# Designing a nanobody against the RelE toxin

The target is the addiction module toxin RelE from Methylocella silvestris.

Target sequence: MKAYRTRSFQREAKNDGVSDEDCAEALRRAERGLIDADLGGCLIKQRIPRGNRGAAKGSSAIIFYKREEIAVYLHIFPKSGKANLTRSELEAYRAFAQELEKLTAEKFEELVAKKGWRELQI

Starting nanobody, with both chains numbered sequentially: EVQLQESGGGLVQAGGSLRLSCAASGRTDSIYNLGWFRQAPGKEREFVAEINWELGTTYYADSVKGRFTISRDNAKNTVYLQMNSLKPEDTAVYYCAARGFTRADIYYWGQGTQVTVSS

The two are predicted to dock like this:
């Protein structure tokens, strides 16, 4: 299983106080079949509990996910106030996922080496 | 809050070339795509070109494909539009535009830069 975080995700995670271990645990839940929302198109939405926020509040991550193969963390947002993605937002995530599906292992290595992506240890 | 500043517009003869720049500042980590739209007098604003912030994938309107090239300088948070083989119908105000995954139907706009192509 290979897992990556985009440059944008890393900044969002830092700003929201989401640790590497918080991200890794959310993915381990998905690998056990515990997916909080399946968005289609190899996209999932997973809750990420954060520190001292309490059980009723937390961040959610949008993840490009293929079980036992690859994950790419795309975005974090607070869960408060918003129940669902708009059609336009979902289409944007799906378009990005379609681009990710075209990438070779070599391209992911290039993104890590040269474009600020980081591998996440599971 | 993304702020966009265009530069590089001007007057050029048909067949000539021009390079536009758009510098992004503020919450640039929220950008998923950055690109260019244009608006000629009396016409609706139309899509020109766009680049994905993370992957560098490019998209072009059919009217400019093969003549215009969009590129990005990651270190400067800047995108460029190289415009070659310019035609009088390329005359417009060119706007830099950014959008994110959240609010994907909402663009942050620059102030625009005038491009005038004389025959």
């Amino acid at each position: 299983m290979k897992a990556y975080r985009t440059r944008s995700f890393q900044r969002e995670a830092k700003n929201d106080g989401v640790s590497d271990e918080d991200c890794a645990e959310a993915l381990r839940r998905a690998e056990r079949g515990l997916i909080d929302a399946d968005l289609g198109g190899c996209l999932i939405k997973q809750r990420i509990p954060r520190g001292n926020r309490g059980a009723a509040k937390g961040s959610s991550a949008i993840i490009f996910y293929k079980r036992e193969e690859i994950a790419v963390y795309l975005h974090i947002f607070p869960k408060s106030g918003k129940a669902n993605l708009t059609r336009s937002e979902l289409e944007a995530y799906r378009a990005f996922a379609q681009e990710l599906e075209k990438l070779t292992a070599e391209k992911f290595e290039e993104l890590v080496a040269k474009k600020g992506w980081r591998e996440l240890q599971i | 809050e993304v702020q966009l500043q265009e530069s590089g517009g001007g007057l050029v003869q048909a067949g000539g070339s021009l390079r536009l720049s758009c510098a992004a500042s503020g919450r640039t980590d929220s950008i998923y795509n950055l690109g260019w739209f244009r608006q000629a007098p009396g016409k609706e604003r139309e899509f020109v070109a766009e680049i994905n912030w993370e992957l560098g994938t490019t998209y072009y309107a059919d009217s400019v494909k093969g003549r215009f090239t969009i590129s990005r300088d990651n270190a400067k948070n800047t995108v460029y539009l190289q415009m070659n083989s310019l035609k009088p119908e390329d005359t417009a105000v060119y706007y830099c535009a950014a959008r994110g995954f959240t609010r994907a139907d909402i663009y942050y706009w620059g102030q625009g830069t005038q491009v005038t192509v004389s025959s």

All structures here are computer models, and the binding outcomes are predictions drawn from them rather than measurements.

## CDR2 and the target's Phe96

Should we predict a gain, a loss or no change from Glu54→Leu with Tyr59→Pro? In the binder's CDR2, Glu54 rests on target Phe96 and hydrogen-bonds to Trp117, while Tyr59 grazes target Glu99.

A large predicted loss, with no reliable pose. Leucine cannot make the side-chain hydrogen bond, and proline may distort the backbone, so either could be responsible.

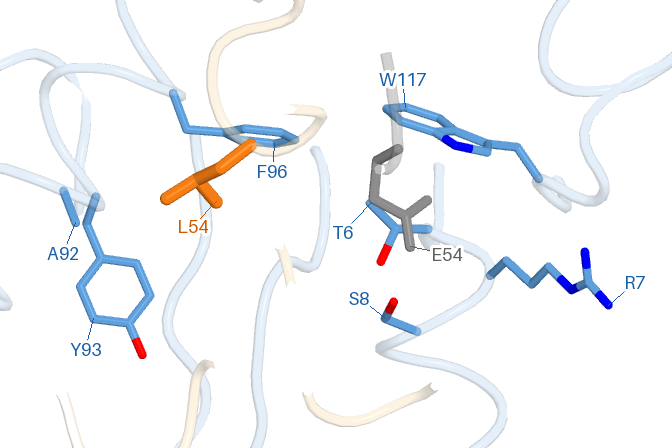
Glu54→Leu, overlaid on the earlier pose near target Arg7, Phe96 and Trp117, with the old side chain gray, the new one orange and target residues blue. Throughout, dashed lines are the polar contacts of just the one model drawn; the text goes by what most predictions agree on, which may be fewer bonds.

Binder Asn52 also lies against target Phe96. Will Asn52→Gly let the binder engage the target more strongly in the model?

No, predicted binding is about as strong. Gly52 has no lasting contact, while binder Leu55 picks up target Leu103. The asparagine apparently contributes little.

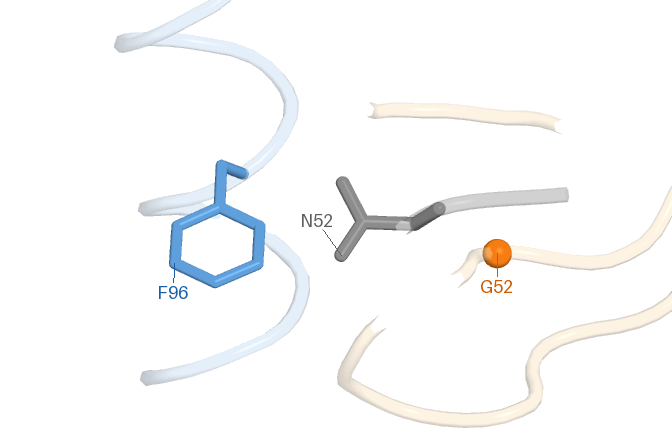
Asn52→Gly beside target Phe96.

Could Glu54→Asp, which shortens the acid touching target Phe96 and Trp117, cost the binder some of its predicted grip?

No, the modelled grip stays much as before, and the starting design remains the running best. Asp54 leaves Phe96 but lies against Trp117 and keeps the hydrogen bond, so the shorter acid seems an adequate substitute here.

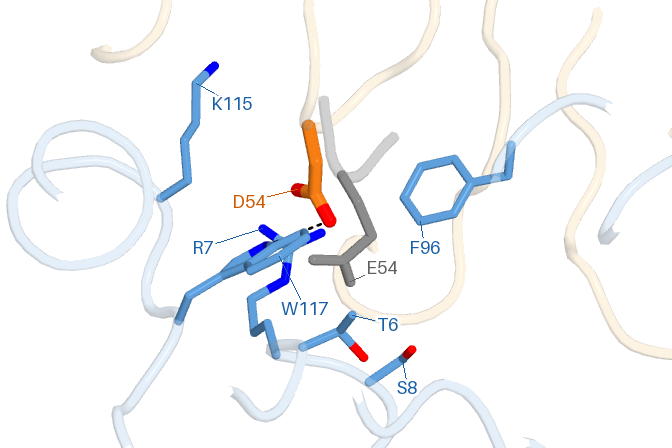
Glu54→Asp among target Arg7, Phe96, Lys115 and Trp117.

Suppose someone claims that Asn52→Tyr, Glu54→Asp and Thr102→Arg together give a better predicted binder. Asn52 and Glu54 touch target Phe96, Glu54 bonds to Trp117, and Thr102 in CDR3 meets target His75. Do you agree?

Agree: predicted binding is far better, and all three changes enter the new running best. Tyr52 spans target Phe96 and Glu99, and Asp54 adds a salt bridge to Arg7 while holding Trp117. Arg102 bonds to target His75 and pairs with Glu89, though it sits near the positive Lys82. Binder Leu55 and Tyr59 also gain hydrogen bonds, to target Lys107 and Glu99 respectively. Broader aromatic packing and paired charges plausibly help, but no single change can take the credit.

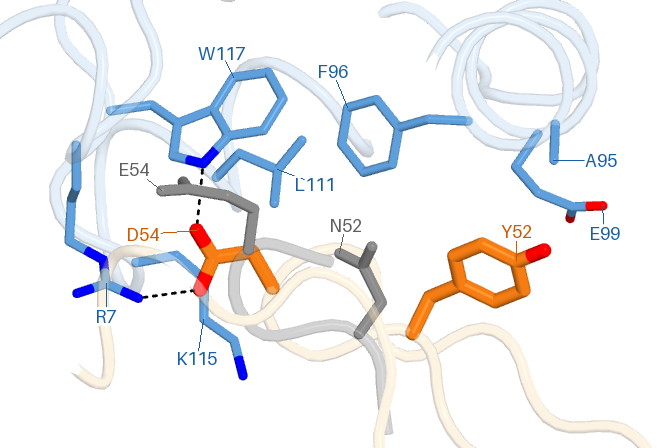
Glu54→Asp and Asn52→Tyr with target Arg7, Phe96, Glu99 and Trp117.

What happens to predicted binding when the binder carries Asp29→Ile, Tyr52→Val and Leu55→Phe? Asp29 in CDR1 touches target Arg7 and forms a salt bridge with Arg11. Tyr52 covers target Phe96 and Glu99, and Leu55 nestles among Phe96, Leu100, Leu111 and Trp117.

It probably deteriorates sharply, and the binder adopts a different pose. Ile29 and Val52 make no steady contact. Phe55 still occupies the hydrophobic patch, but the backbone bond to target Lys107 is gone. The lost salt bridge, the lost ring and extra bulk at 55 are all possible causes.

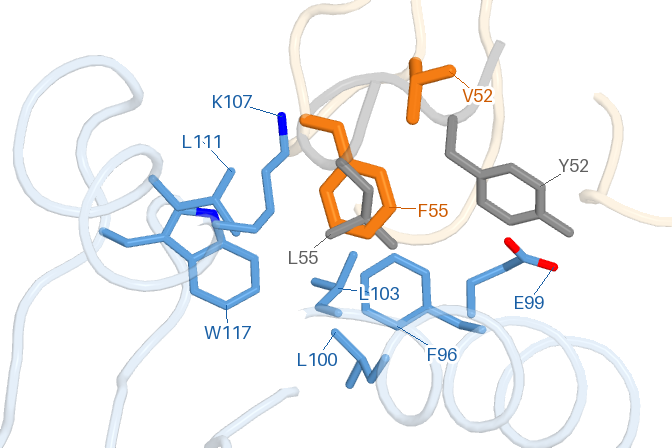
Leu55→Phe and Tyr52→Val near target Phe96, Leu100, Leu111 and Trp117.

## Around the target's Arg11 and Glu99

Binder Arg27 in CDR1 leans on target Arg11, bringing like charges together. Would you predict a gain, a loss or no change from Arg27→Tyr?

Essentially no predicted change, so the running best stands. Tyr27 does not settle against the target. Farther away, binder Ala104 meets target Glu89, while Arg102 loses its bonds to His75 and Glu89. Any relief from repulsion seems small or offset.

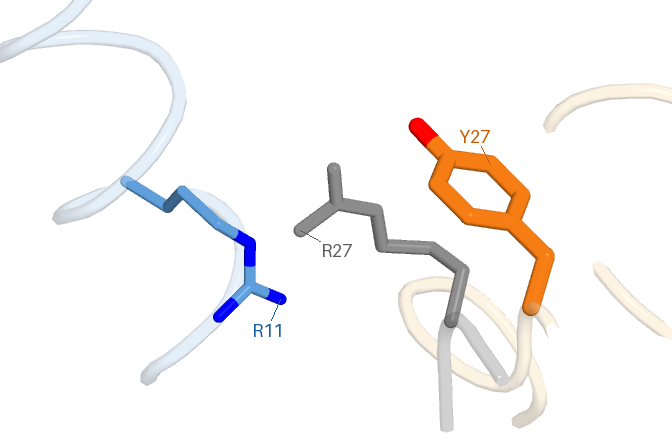
Arg27→Tyr beside target Arg11.

Will Arg27→Asp with Thr57→Asn make the modelled binder engage more strongly? This reverses the charge beside target Arg11 and replaces a CDR2 threonine that only brushes target Glu99.

No, it is predicted to bind about as strongly, and neither change is kept. Asp27 hardly reaches Arg11, Asn57 hydrogen-bonds to Glu99, and binder Asp29 pairs with target Arg7. Such polar contacts may do little more than replace bonds to water.

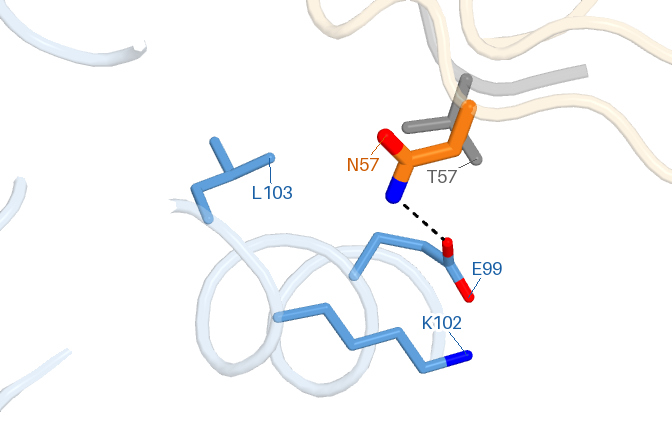
Thr57→Asn near target Glu99, Lys102 and Leu103.

## CDR3 and the CDR2 contact with Trp117

Could Asp54→Pro with Arg102→Gln weaken the predicted grip? Binder Asp54 links target Arg7 and Trp117, and binder Arg102 links target His75 and Glu89.

Yes, the modelled grip loosens greatly, and no dependable pose emerges. Both charges disappear, and proline also constrains the CDR2 backbone. This design cannot tell those effects apart.

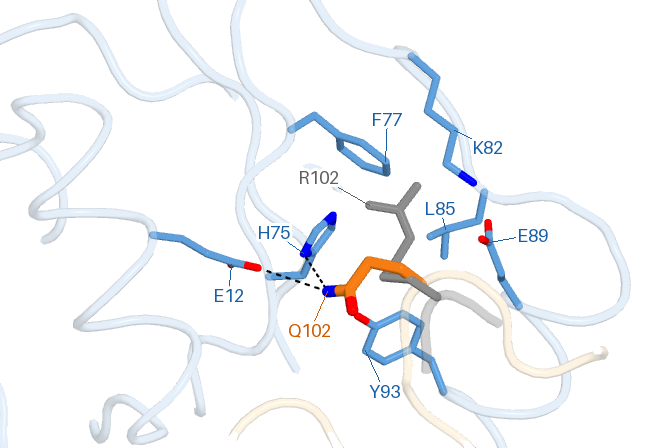
Arg102→Gln near target His75, Lys82 and Glu89.

Consider the claim that Asp54→Glu with Phe101→Tyr improves predicted binding. Asp54 holds target Arg7 and Trp117, while Phe101 in CDR3 sits against target Ala92, Tyr93 and Phe96. Agree or disagree?

Disagree; predicted binding is far worse. Glu54 keeps Trp117 but loses the Arg7 salt bridge. Tyr101 touches target Ser8 and Phe96 and bonds to Tyr93 through the backbone. Binder Arg102 loses its bonds to target His75 and Glu89, and binder Asp105 approaches the similarly charged Glu89. The longer acid or the added hydroxyl may unsettle a close fit.

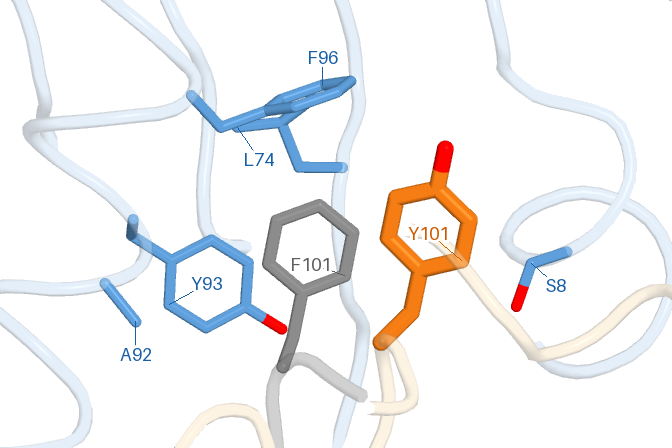
Phe101→Tyr among target Ser8, Ala92, Tyr93 and Phe96.

What happens to predicted binding with Arg102→Ser alone? The arginine bonds to target His75 and Glu89 and lies close to Lys82.

Binding probably improves, and Ser102 joins the running best. It only skims His75 and Glu89, but binder Phe101 now reaches target Ser8 and Leu74, and Asp54 meets Lys115. Some packing on target Ser88 and Ala92 is lost. A small side chain may let the loop settle while removing a positive charge near Lys82, evidently outweighing the salt bridge.

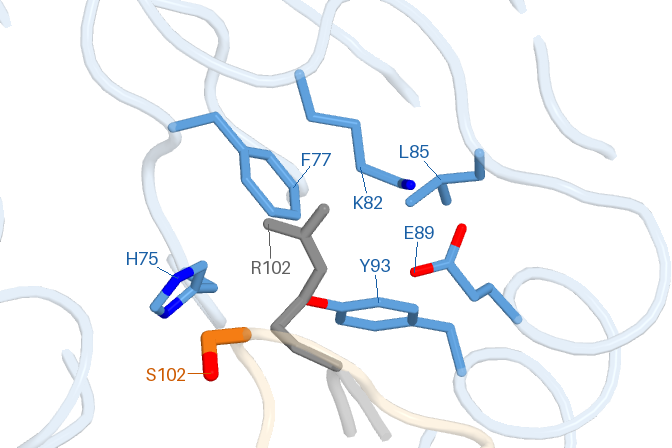
Arg102→Ser near target His75, Lys82 and Glu89.

Is a gain, a loss or no change expected from Thr57→Ser with Phe101→Trp? Thr57 grazes target Glu99, and Phe101 is surrounded by target Ser8, Leu74, His75, Tyr93 and Phe96.

No real change is predicted, and neither is carried forward. Trp101 touches the same residues, Ser57 bonds to Glu99, and binder Arg103 pairs with target Glu89. The site seems to accept a larger ring without rewarding it.

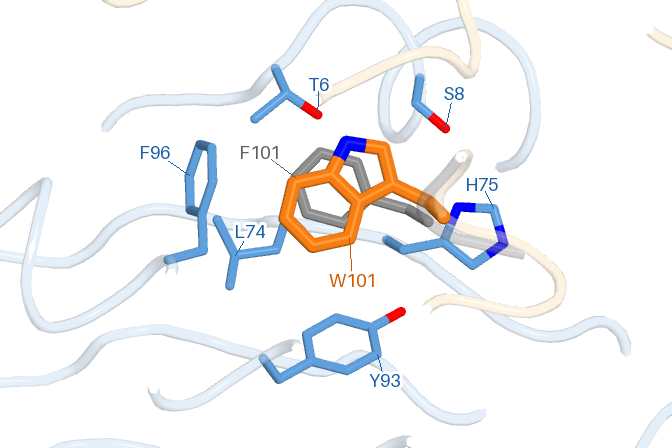
Phe101→Trp among target Ser8, Leu74, His75, Tyr93 and Phe96.

Will Asp54→Glu, Gly100→Leu and Ala104→Ser strengthen the modelled engagement? Asp54 contacts target Arg7, Lys115 and Trp117, Gly100 has no steady partner, and Ala104 rests on target Tyr93.

No, predicted binding is far weaker, and the pose shifts. Glu54 hydrogen-bonds to target Ser8, Trp117 and the Arg7 backbone but lacks the salt bridge. Ser104 bonds to target Ser88, and Leu100 finds no partner. Binder Tyr52 slips off target Phe96, and Leu55 off Leu111. The new hydrogen bonds apparently cannot repay what is lost, though which change moves the binder is unclear.

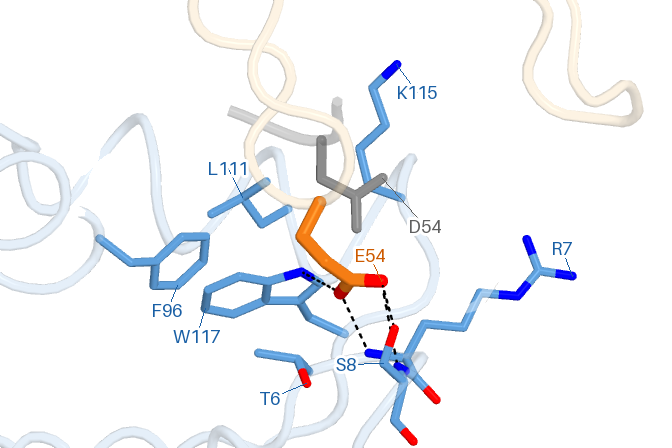
Asp54→Glu near target Arg7, Ser8, Phe96 and Trp117.

## CDR1 and the aromatic contacts

Could Ser30→Ile with Leu34→Val cost the binder some predicted grip? Both belong to CDR1, where Ser30 just brushes target Ser8 and Leu34 has no regular target contact.

No, the modelled grip tightens, and both changes enter the running best. Ile30 still only brushes Ser8, and Val34 stays clear of the target. Binder Arg27 gains packing on target Arg11, and Leu55 on Glu99. The contacts do not really explain the gain, which might reflect a subtle change in loop shape.

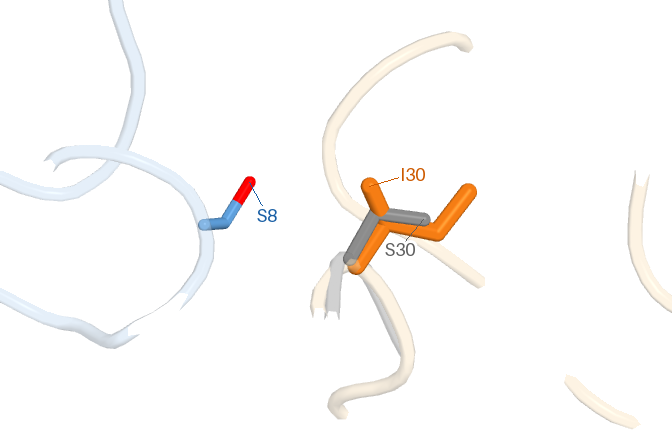
Ser30→Ile beside target Ser8.

Would you agree that Ile30→Ser, Tyr32→Leu and Tyr52→Phe make a better predicted binder? Ile30 skims target Ser8, both tyrosines lie against target Phe96, and Tyr52 also touches Glu99.

Disagree; it is predicted to bind worse. Leu32 and Phe52 keep Phe96, Phe52 adds target Ala95, and Ser30 grazes Ser8 and Arg11. However, the binder loses the salt bridges from Arg27 to target Glu12 and from Asp54 to target Arg7, plus Asp29's backbone bond to Ser8. The combination may disturb how the loops meet this end of the target.

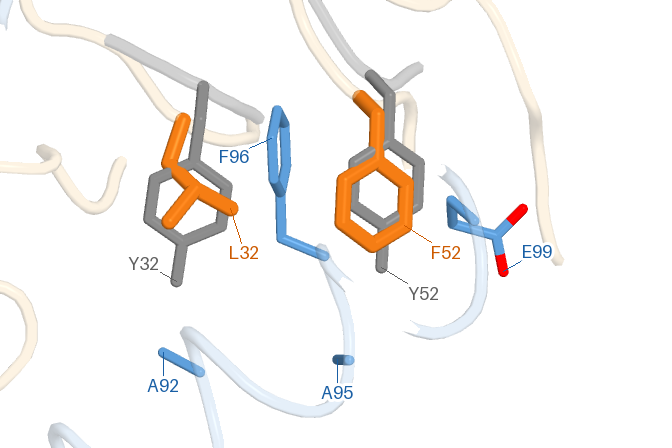
Tyr52→Phe and Tyr32→Leu near target Ala95, Phe96 and Glu99.

What becomes of predicted binding with Asp54→Asn and Phe101→Ser? Asp54 holds target Arg7, Lys115 and Trp117, and Phe101 fits among target Ser8, His75, Tyr93 and Phe96.

It probably deteriorates severely, and the model offers no trustworthy pose. Asparagine cannot form a salt bridge, and serine cannot fill the space of a ring, so either loss could matter.

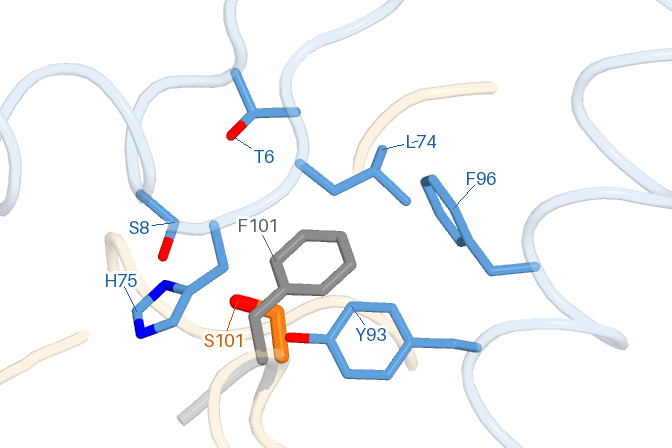
Phe101→Ser, overlaid on the earlier pose among target Ser8, His75, Tyr93 and Phe96.

## What the target asks of a binder

The best design overall carries Ser30→Ile, Leu34→Val, Asn52→Tyr, Glu54→Asp and Thr102→Ser. It is predicted to bind far better than the start, with a confidently modelled interface.

Final sequence: EVQLQESGGGLVQAGGSLRLSCAASGRTDIIYNVGWFRQAPGKEREFVAEIYWDLGTTYYADSVKGRFTISRDNAKNTVYLQMNSLKPEDTAVYYCAARGFSRADIYYWGQGTQVTVSS

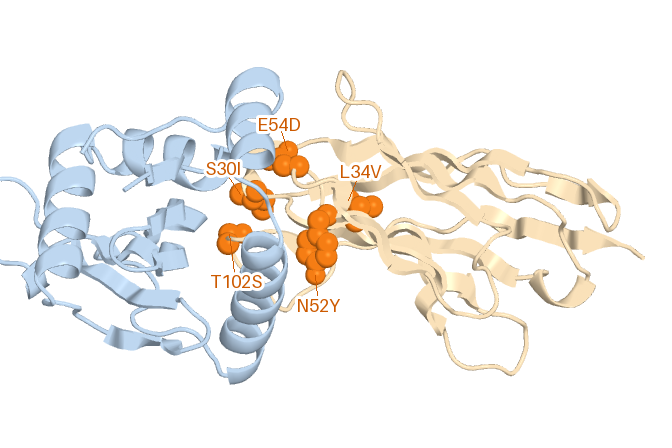
The final complex, with the target pale blue, the binder pale orange and side chains that differ from the start shown as orange spheres.

The predictions favor surrounding target Phe96 with aromatic rings at binder positions 32, 52 and 101, with tryptophan apparently tolerated at 101. Binder Leu55 extends this packing to target Leu100, Leu111 and Trp117, and Tyr59 bonds to target Glu99 and Lys102.

They also favor acids facing the target's arginines: Asp29 for Arg11, and Asp54 for Arg7 and neighboring Trp117. Glutamate serves equally at 54 in the starting design, but once Tyr52 is present, every design replacing Asp54 fares far worse, always alongside other changes. At 102, small serine is preferred to arginine, while binder Arg103 pairs with target Glu89. Ile30 and Val34 are favored as a pair, for uncertain reasons.

The models argue against combinations that remove these acids, shrink the rings or put proline into CDR2. They also suggest that an extra hydrogen bond, such as one from position 57, earns little, and is not worth disturbing the packing around target Phe96.